# Shaping a minibinder against an N-acetyltransferase domain

Target, an N-acetyltransferase domain-containing protein from Acidobacteriota: MSSMSAIAYRQACKSDIPAMARLRSLEWGEENYWRNRIDGYMDCKFHPQHGLKQRVVFVAVQTNFMVGFVAGHLTRRNDCDGELEWINVIPSRRGSGVALELLRRLAEWFAEHGARRICVDVDPANTAARRFYTKHGAGDLNRHWLVWDDISVVLAS

Starting binder, 67 residues: MTLENEIEAVLKQLEKISPKQGEKFRKAIAENPDPAERSEILNSWAHQAGLDDYLDDIKKNPPPEFQ

Folding the sequences together gives this model.
Amino acid sequence: MSSMSAIAYRQACKSDIPAMARLRSLEWGEENYWRNRIDGYMDCKFHPQHGLKQRVVFVAVQTNFMVGFVAGHLTRRNDCDGELEWINVIPSRRGSGVALELLRRLAEWFAEHGARRICVDVDPANTAARRFYTKHGAGDLNRHWLVWDDISVVLAS
Amino acid sequence: MTLENEIEAVLKQLEKISPKQGEKFRKAIAENPDPAERSEILNSWAHQAGLDDYLDDIKKNPPPEFQ
Repeated sequence: MSSMSAIAYRQACKSDIPAMARLRSLEWGEENYWRNRIDGYMDCKFHPQHGLKQRVVFVAVQTNFMVGFVAGHLTRRNDCDGELEWINVIPSRRGSGVALELLRRLAEWFAEHGARRICVDVDPANTAARRFYTKHGAGDLNRHWLVWDDISVVLAS
Repeated sequence: MTLENEIEAVLKQLEKISPKQGEKFRKAIAENPDPAERSEILNSWAHQAGLDDYLDDIKKNPPPEFQ
């Protein structure tokens, strides 16, 4: 019986940017645009509105292939402590637990930084993403934002 | 800058980044006449497209076509 390689979860480094940009570009424009945006985010050259400089990116990698990533930062937006900026998982791995493990890694990072109330911007029409967040403890803030009152609920499974 | 001019400026940027996302933004705006909701849509789409800094900049430095 053969087994599949385990998925490794770790903080991103600069060499991960092309793969992250490719994942973003599946929904949002061109890969080169996202290479610049992700690089600028990681270097604090781009500042999401009300975003603070403390930020993190985690990647999920199987063998040499990126299957997902998540990015988040401390913020003052929406009277929150932190914000989930991006979460992307390749289509073939959606529903497999990758997004949840990435979210858990981000939740641990927020907790380590004293951040409890976390917001995320999501298109009202993106029912899959909204279901994922609400299944894991987010509530409605308004039509475009969901919020975890305490992100540590993600860790309590 | 007026809210409508901000919407137009962001739409132009979205169309350059992704024509499909620009179309979605246009439809979302068209379906929502309330200024408060239009402002929320504008900010959300600008944020998702990575245009927060752009939007802040044009409020301070309106492009010539909006003067």

The target site includes helix residues R24, E27, W28, Y33, W34 and R37, strand residues E83, E85, D121 and W145, and loop residues E30, P48, Q49, R77, D123, R143 and H144. All structures and binding effects here are computed, not measured.

Each round swaps a binder residue in the best design so far and is judged against that design.

## Round 1: D52->E

Problem: What does a longer acidic side chain do in helix 4?

Solution: Computed binding goes up, and E52 is kept. Like aspartate, it forms a salt bridge with target R77, packs against target Q49 and hydrogen-bonds to that residue's backbone, though packing on target P48 is lost. Elsewhere, binder K20 gains a salt bridge to target E27, and binder I17 a backbone hydrogen bond to target E30. The extra reach may let the binder settle more comfortably.

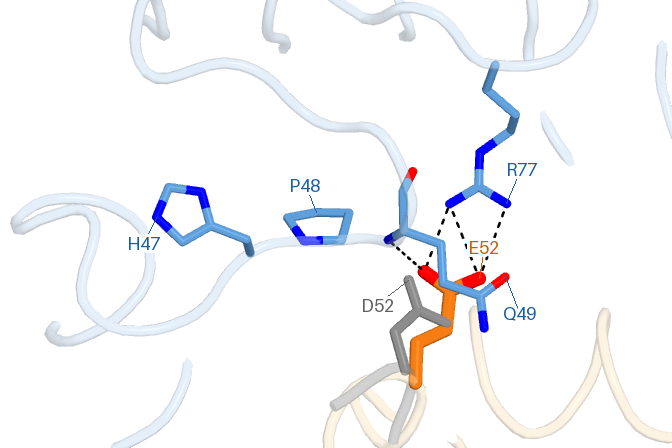
D52->E, old side chain gray and new orange, with target H47, P48, Q49 and R77 in blue. The close-ups each come from a single predicted structure, whose polar contacts are dashed; a bond that most other predictions lack is treated as absent in the text.

## Round 2: D53->Q

Problem: What if the neighboring aspartate becomes a neutral amide?

Solution: This is expected to be a stronger binder, so Q53 is carried forward. D53 had a salt bridge with target R37, whereas glutamine makes no lasting target contact. The contacts do not explain the gain.

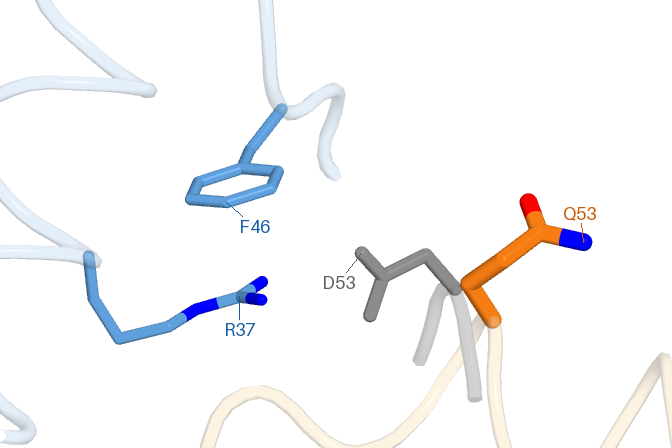
D53->Q beside target R37 and F46.

## Round 3: Q21->Y

Problem: How does an aromatic ring fare in helix 2?

Solution: Computed binding goes down sharply. Both residues pack against target W28, but only glutamine hydrogen-bonds to the backbone of target E27. Nearby links from binder I17 to target E30, S18 to target W28 and K20 to target E27 also vanish, suggesting that the ring dislodges this patch.

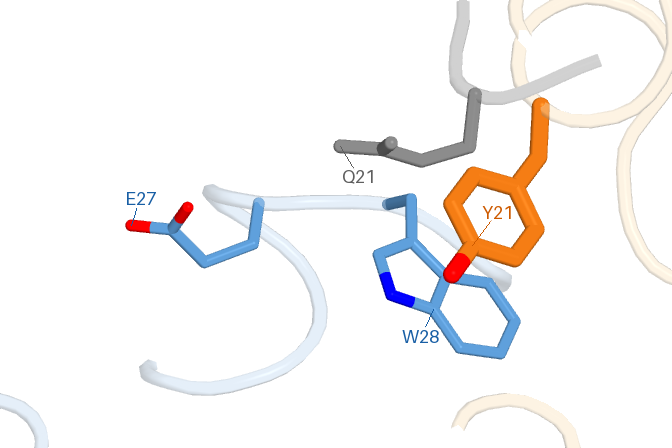
Q21->Y beside target E27 and W28.

## Round 4: A49->Y

Problem: What happens when this helix 3 alanine becomes tyrosine?

Solution: A weaker binder is expected. Alanine rests against target W28 and makes a backbone hydrogen bond to target Y33. Tyrosine keeps both, packs on target Y33 and W34, and hydrogen-bonds to the W28 backbone. Yet the same I17, S18 and K20 links break on the binder, so the added bulk probably costs more nearby than it earns locally.

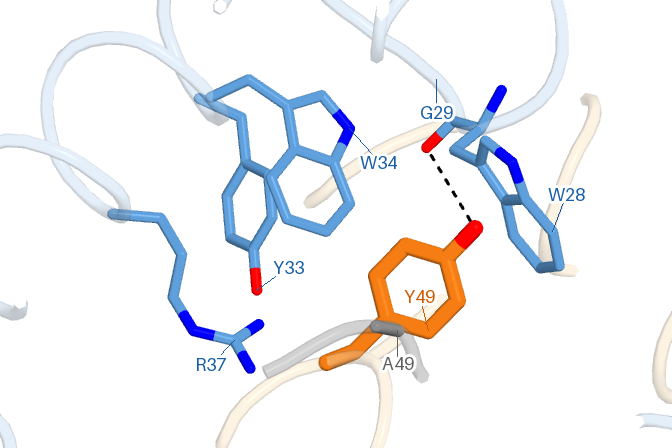
A49->Y among target W28, G29, Y33, W34 and R37.

## Round 5: E52->D

Problem: With Q53 in place, does side-chain length matter at position 52?

Solution: Computed binding goes down steeply. Aspartate retains glutamate's contacts with target Q49 and R77, but binder K20 loses its salt bridge to target E27. This mirrors round 1, suggesting that length here affects how the whole binder sits.

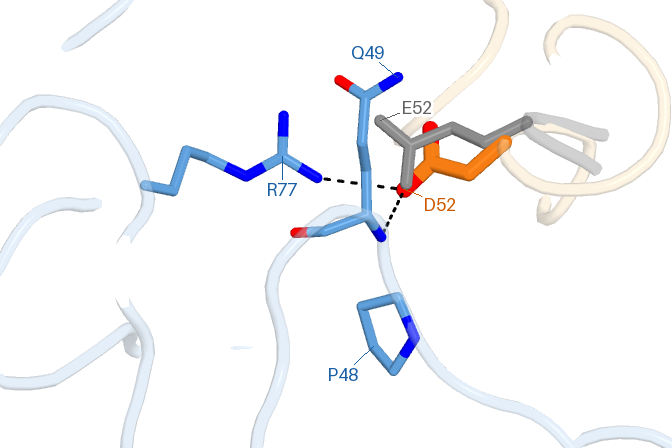
E52->D beside target P48, Q49 and R77.

## Round 6: G50->S

Problem: What does serine do in the loop after helix 3?

Solution: The variant is expected to be a far weaker binder. Glycine's backbone hydrogen-bonds to target R37, while with serine no reliable bound arrangement emerges. The turn may need glycine's unusual backbone angles, or lack room for a side chain.

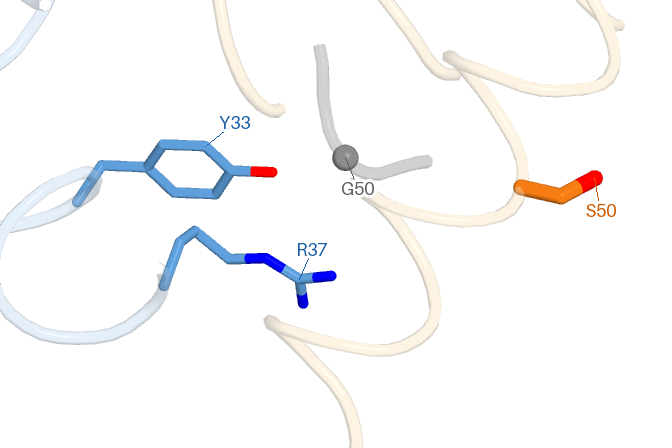
G50->S, overlaid on the earlier design's pose, near target Y33 and R37.

## Round 7: N32->S

Problem: How does a shorter polar residue fare in the loop before helix 3?

Solution: Computed binding is about unchanged, and N32 stays. Asparagine hydrogen-bonds to target R143, whereas serine has no persistent partner on the target. That bond seems to contribute little.

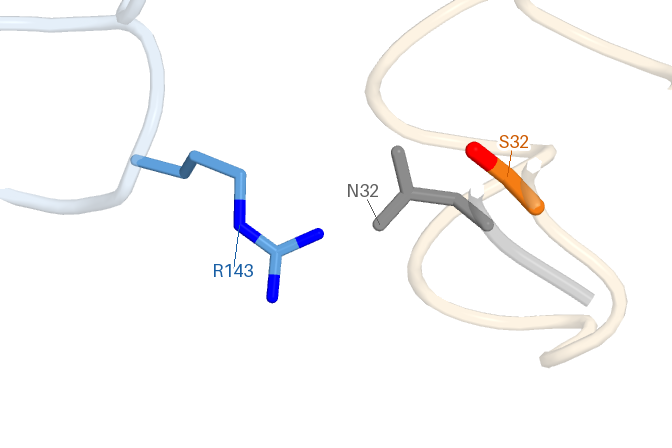
N32->S near target R143.

## Round 8: S44->T

Problem: What does an extra methyl group do here in helix 3?

Solution: Computed binding goes down. Serine hydrogen-bonds to target D121 and packs against target H144. Threonine hydrogen-bonds to both and packs on target D121 and D123. These richer contacts do not account for the loss, though threonine's branched side chain may suit the helix less well.

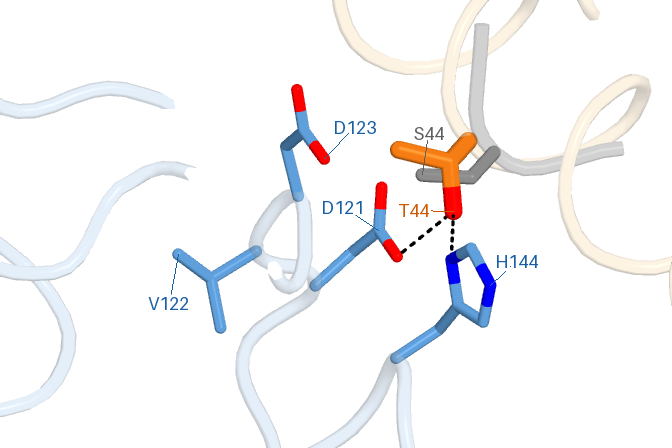
S44->T among target D121, V122, D123 and H144.

## Round 9: Q21->H

Problem: How does histidine compare with glutamine in helix 2?

Solution: It is expected to give a weaker binder. Like tyrosine, it packs on target W28 but forfeits the hydrogen bond to the target E27 backbone, along with the same links from binder I17, S18 and K20. A rigid ring apparently cannot replace the flexible amide.

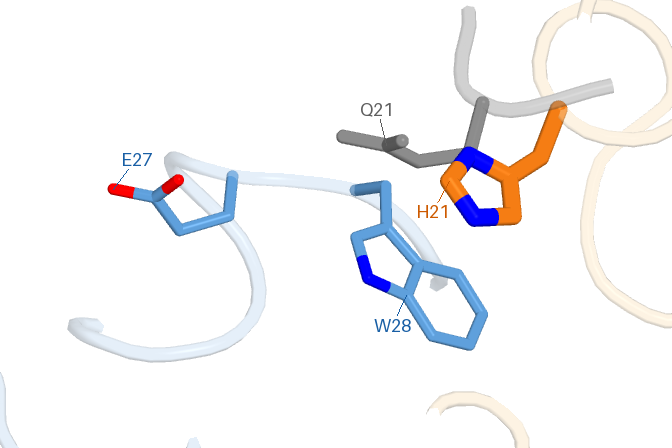
Q21->H beside target E27 and W28.

## Round 10: L14->I

Problem: What follows from exchanging leucine for its isomer in helix 1?

Solution: Computed binding goes up, and I14 joins the best design so far. Leucine packs against target W28, while isoleucine only grazes it. Better packing within the binder is possible, but the contacts leave the gain unexplained.

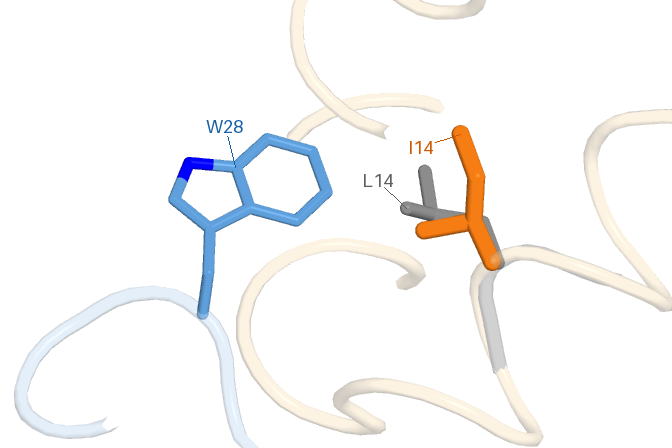
L14->I near target W28.

## Round 11: D56->G

Problem: What does removing this side chain from helix 4 do?

Solution: A much weaker binder is expected. Aspartate only brushes target Q49, and glycine makes no steady contact. So small a change at the interface hardly explains the drop; glycine may instead destabilize the helix carrying binder E52.

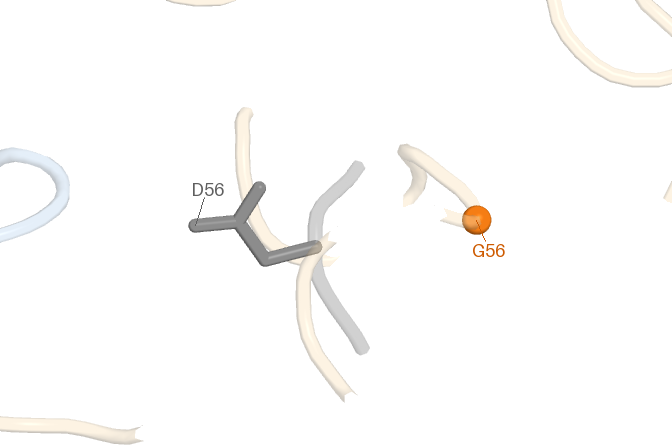
D56->G, with the old binder overlaid on the new pose and no target residue close enough to draw.

## Round 12: Q21->Y

Problem: With I14 present, how does tyrosine fare at position 21?

Solution: Computed binding goes down. Packing against target W28 survives, but the hydrogen bond to the target E27 backbone disappears, as do the I17, S18 and K20 links on the binder. Binder H47 and Q48 gain backbone hydrogen bonds to target R37, as with the earlier rings here, apparently without making up the loss.

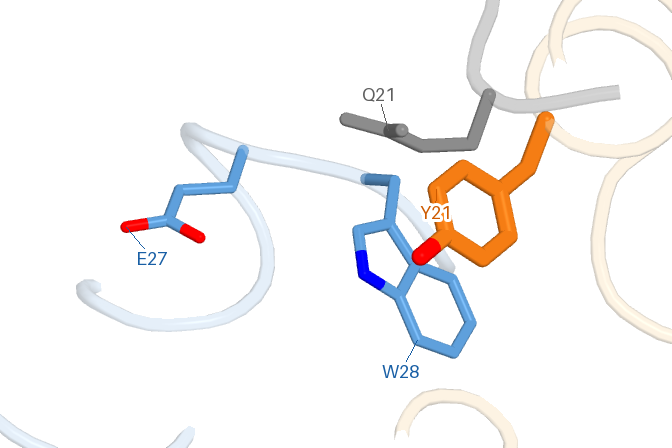
Q21->Y in the I14 design, beside target E27 and W28.

## Round 13: N43->R

Problem: What does a long, positive side chain do in helix 3?

Solution: Computed binding holds roughly level, so N43 remains. Asparagine has no steady target contact. Arginine forms a salt bridge with target D121 and packs on target W145, but also approaches the positive target R77. Attraction and repulsion may cancel.

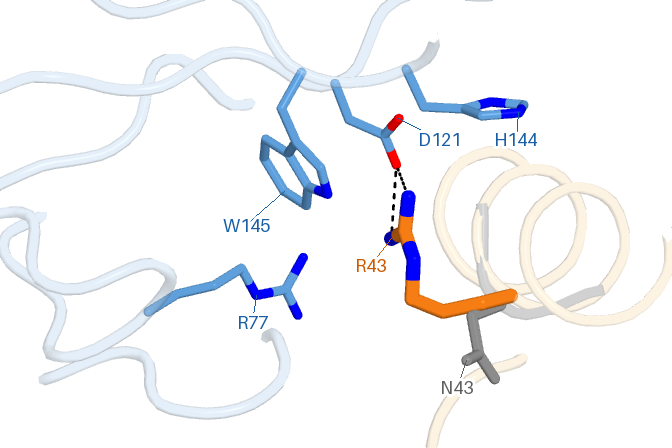
N43->R among target R77, D121, H144 and W145.

## Round 14: S39->E

Problem: What about a negative charge earlier in helix 3?

Solution: The variant is expected to bind about equally well and is not adopted. Neither serine nor glutamate engages the target consistently, which probably explains the indifference.

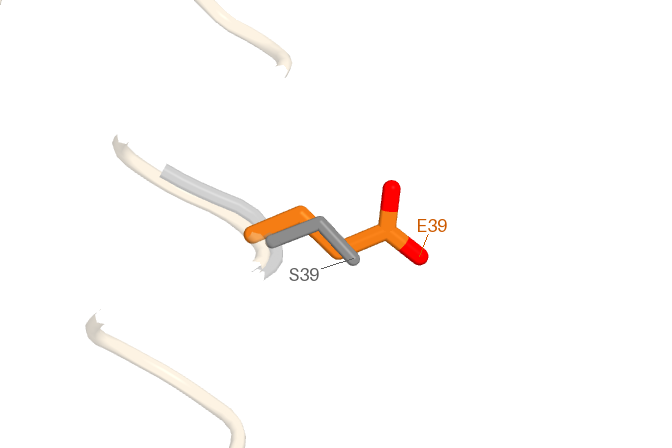
S39->E, with no target residue near enough to draw.

## Round 15: A49->E

Problem: How does glutamate fare in place of this helix 3 alanine?

Solution: Computed binding goes down heavily. Alanine nestles against target W28 with its backbone bonded to target Y33; glutamate yields no dependable bound model. Burying a charge among aromatic rings is probably costly and, as with tyrosine, size may also hurt.

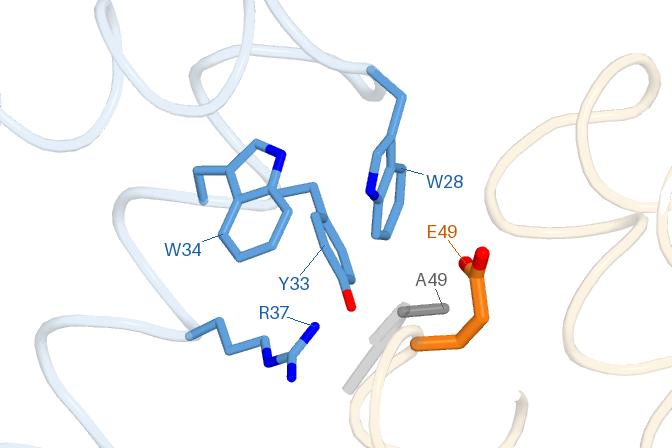
A49->E among target W28, Y33, W34 and R37.

## Round 16: E37->L

Problem: What happens when this helix 3 glutamate turns hydrophobic?

Solution: This is expected to be a weaker binder. Glutamate's salt bridge with target R143 gives way to a glancing contact. Binder N32 also loses its hydrogen bond to that arginine, and binder K20 its bridge to target E27. The arginine seems to favor an acidic partner.

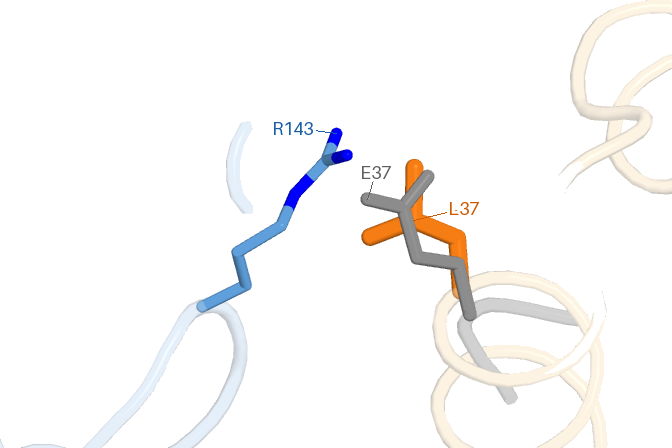
E37->L beside target R143.

## Round 17: E37->W

Problem: How does a large aromatic ring do at the same position?

Solution: Computed binding goes down. Tryptophan packs against target R143 but cannot form glutamate's salt bridge. Despite new packing elsewhere in helix 3, the binder's I17, S18 and K20 links are lost. As with leucine, nonpolar contact appears a poor substitute for charge pairing.

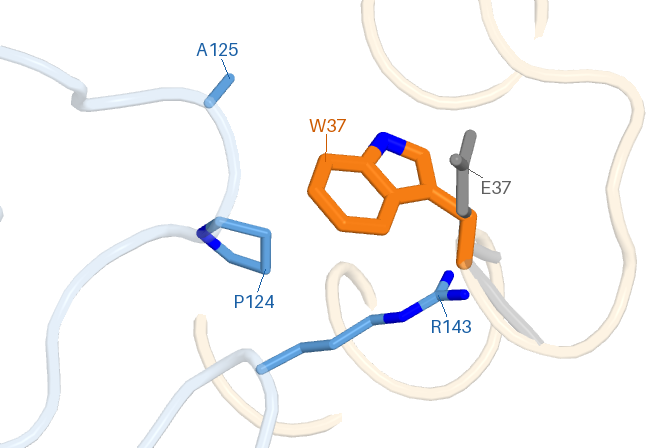
E37->W, with the old binder overlaid on the new pose, near target P124, A125 and R143.

## The final design

The best design overall carries L14->I + D52->E + D53->Q. It is expected to be a far stronger binder than the start, and its interface is predicted with confidence.

Final sequence: MTLENEIEAVLKQIEKISPKQGEKFRKAIAENPDPAERSEILNSWAHQAGLEQYLDDIKKNPPPEFQ

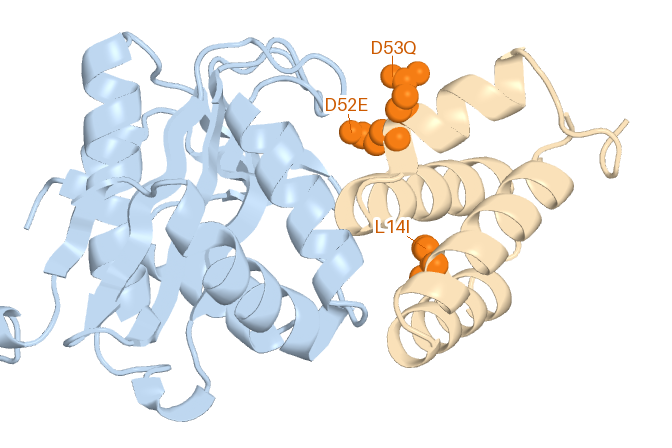
The final complex, target pale blue and binder pale orange, with side chains that differ from the start as orange spheres.

## What this target wants

The predictions favor a close fit around target W28, surrounded by binder I17, S18, Q21, W45, Q48 and A49. They prefer a flexible amide at binder position 21, small alanine at 49 and glycine at 50.

Around that core, they favor acidic binder residues facing target arginines: E37 for R143, and E52, rather than the shorter aspartate, for R77. Binder K20 pairs with target E27. Small, polar S44 on the binder meets target D121, and binder H47, never varied, hydrogen-bonds to target E83, E85 and D121. Binder I14 and Q53 are preferred for reasons the contacts do not reveal, while positions 32, 39 and 43 tolerate the swaps tried.

On the binder, the predictions argue against rings at 21, bulk or negative charge at 49, serine at 50, threonine at 44, hydrophobic residues at 37 and glycine at 56. Extra local contacts do not guarantee better computed binding, especially when the links near target E27, W28 and E30 are lost.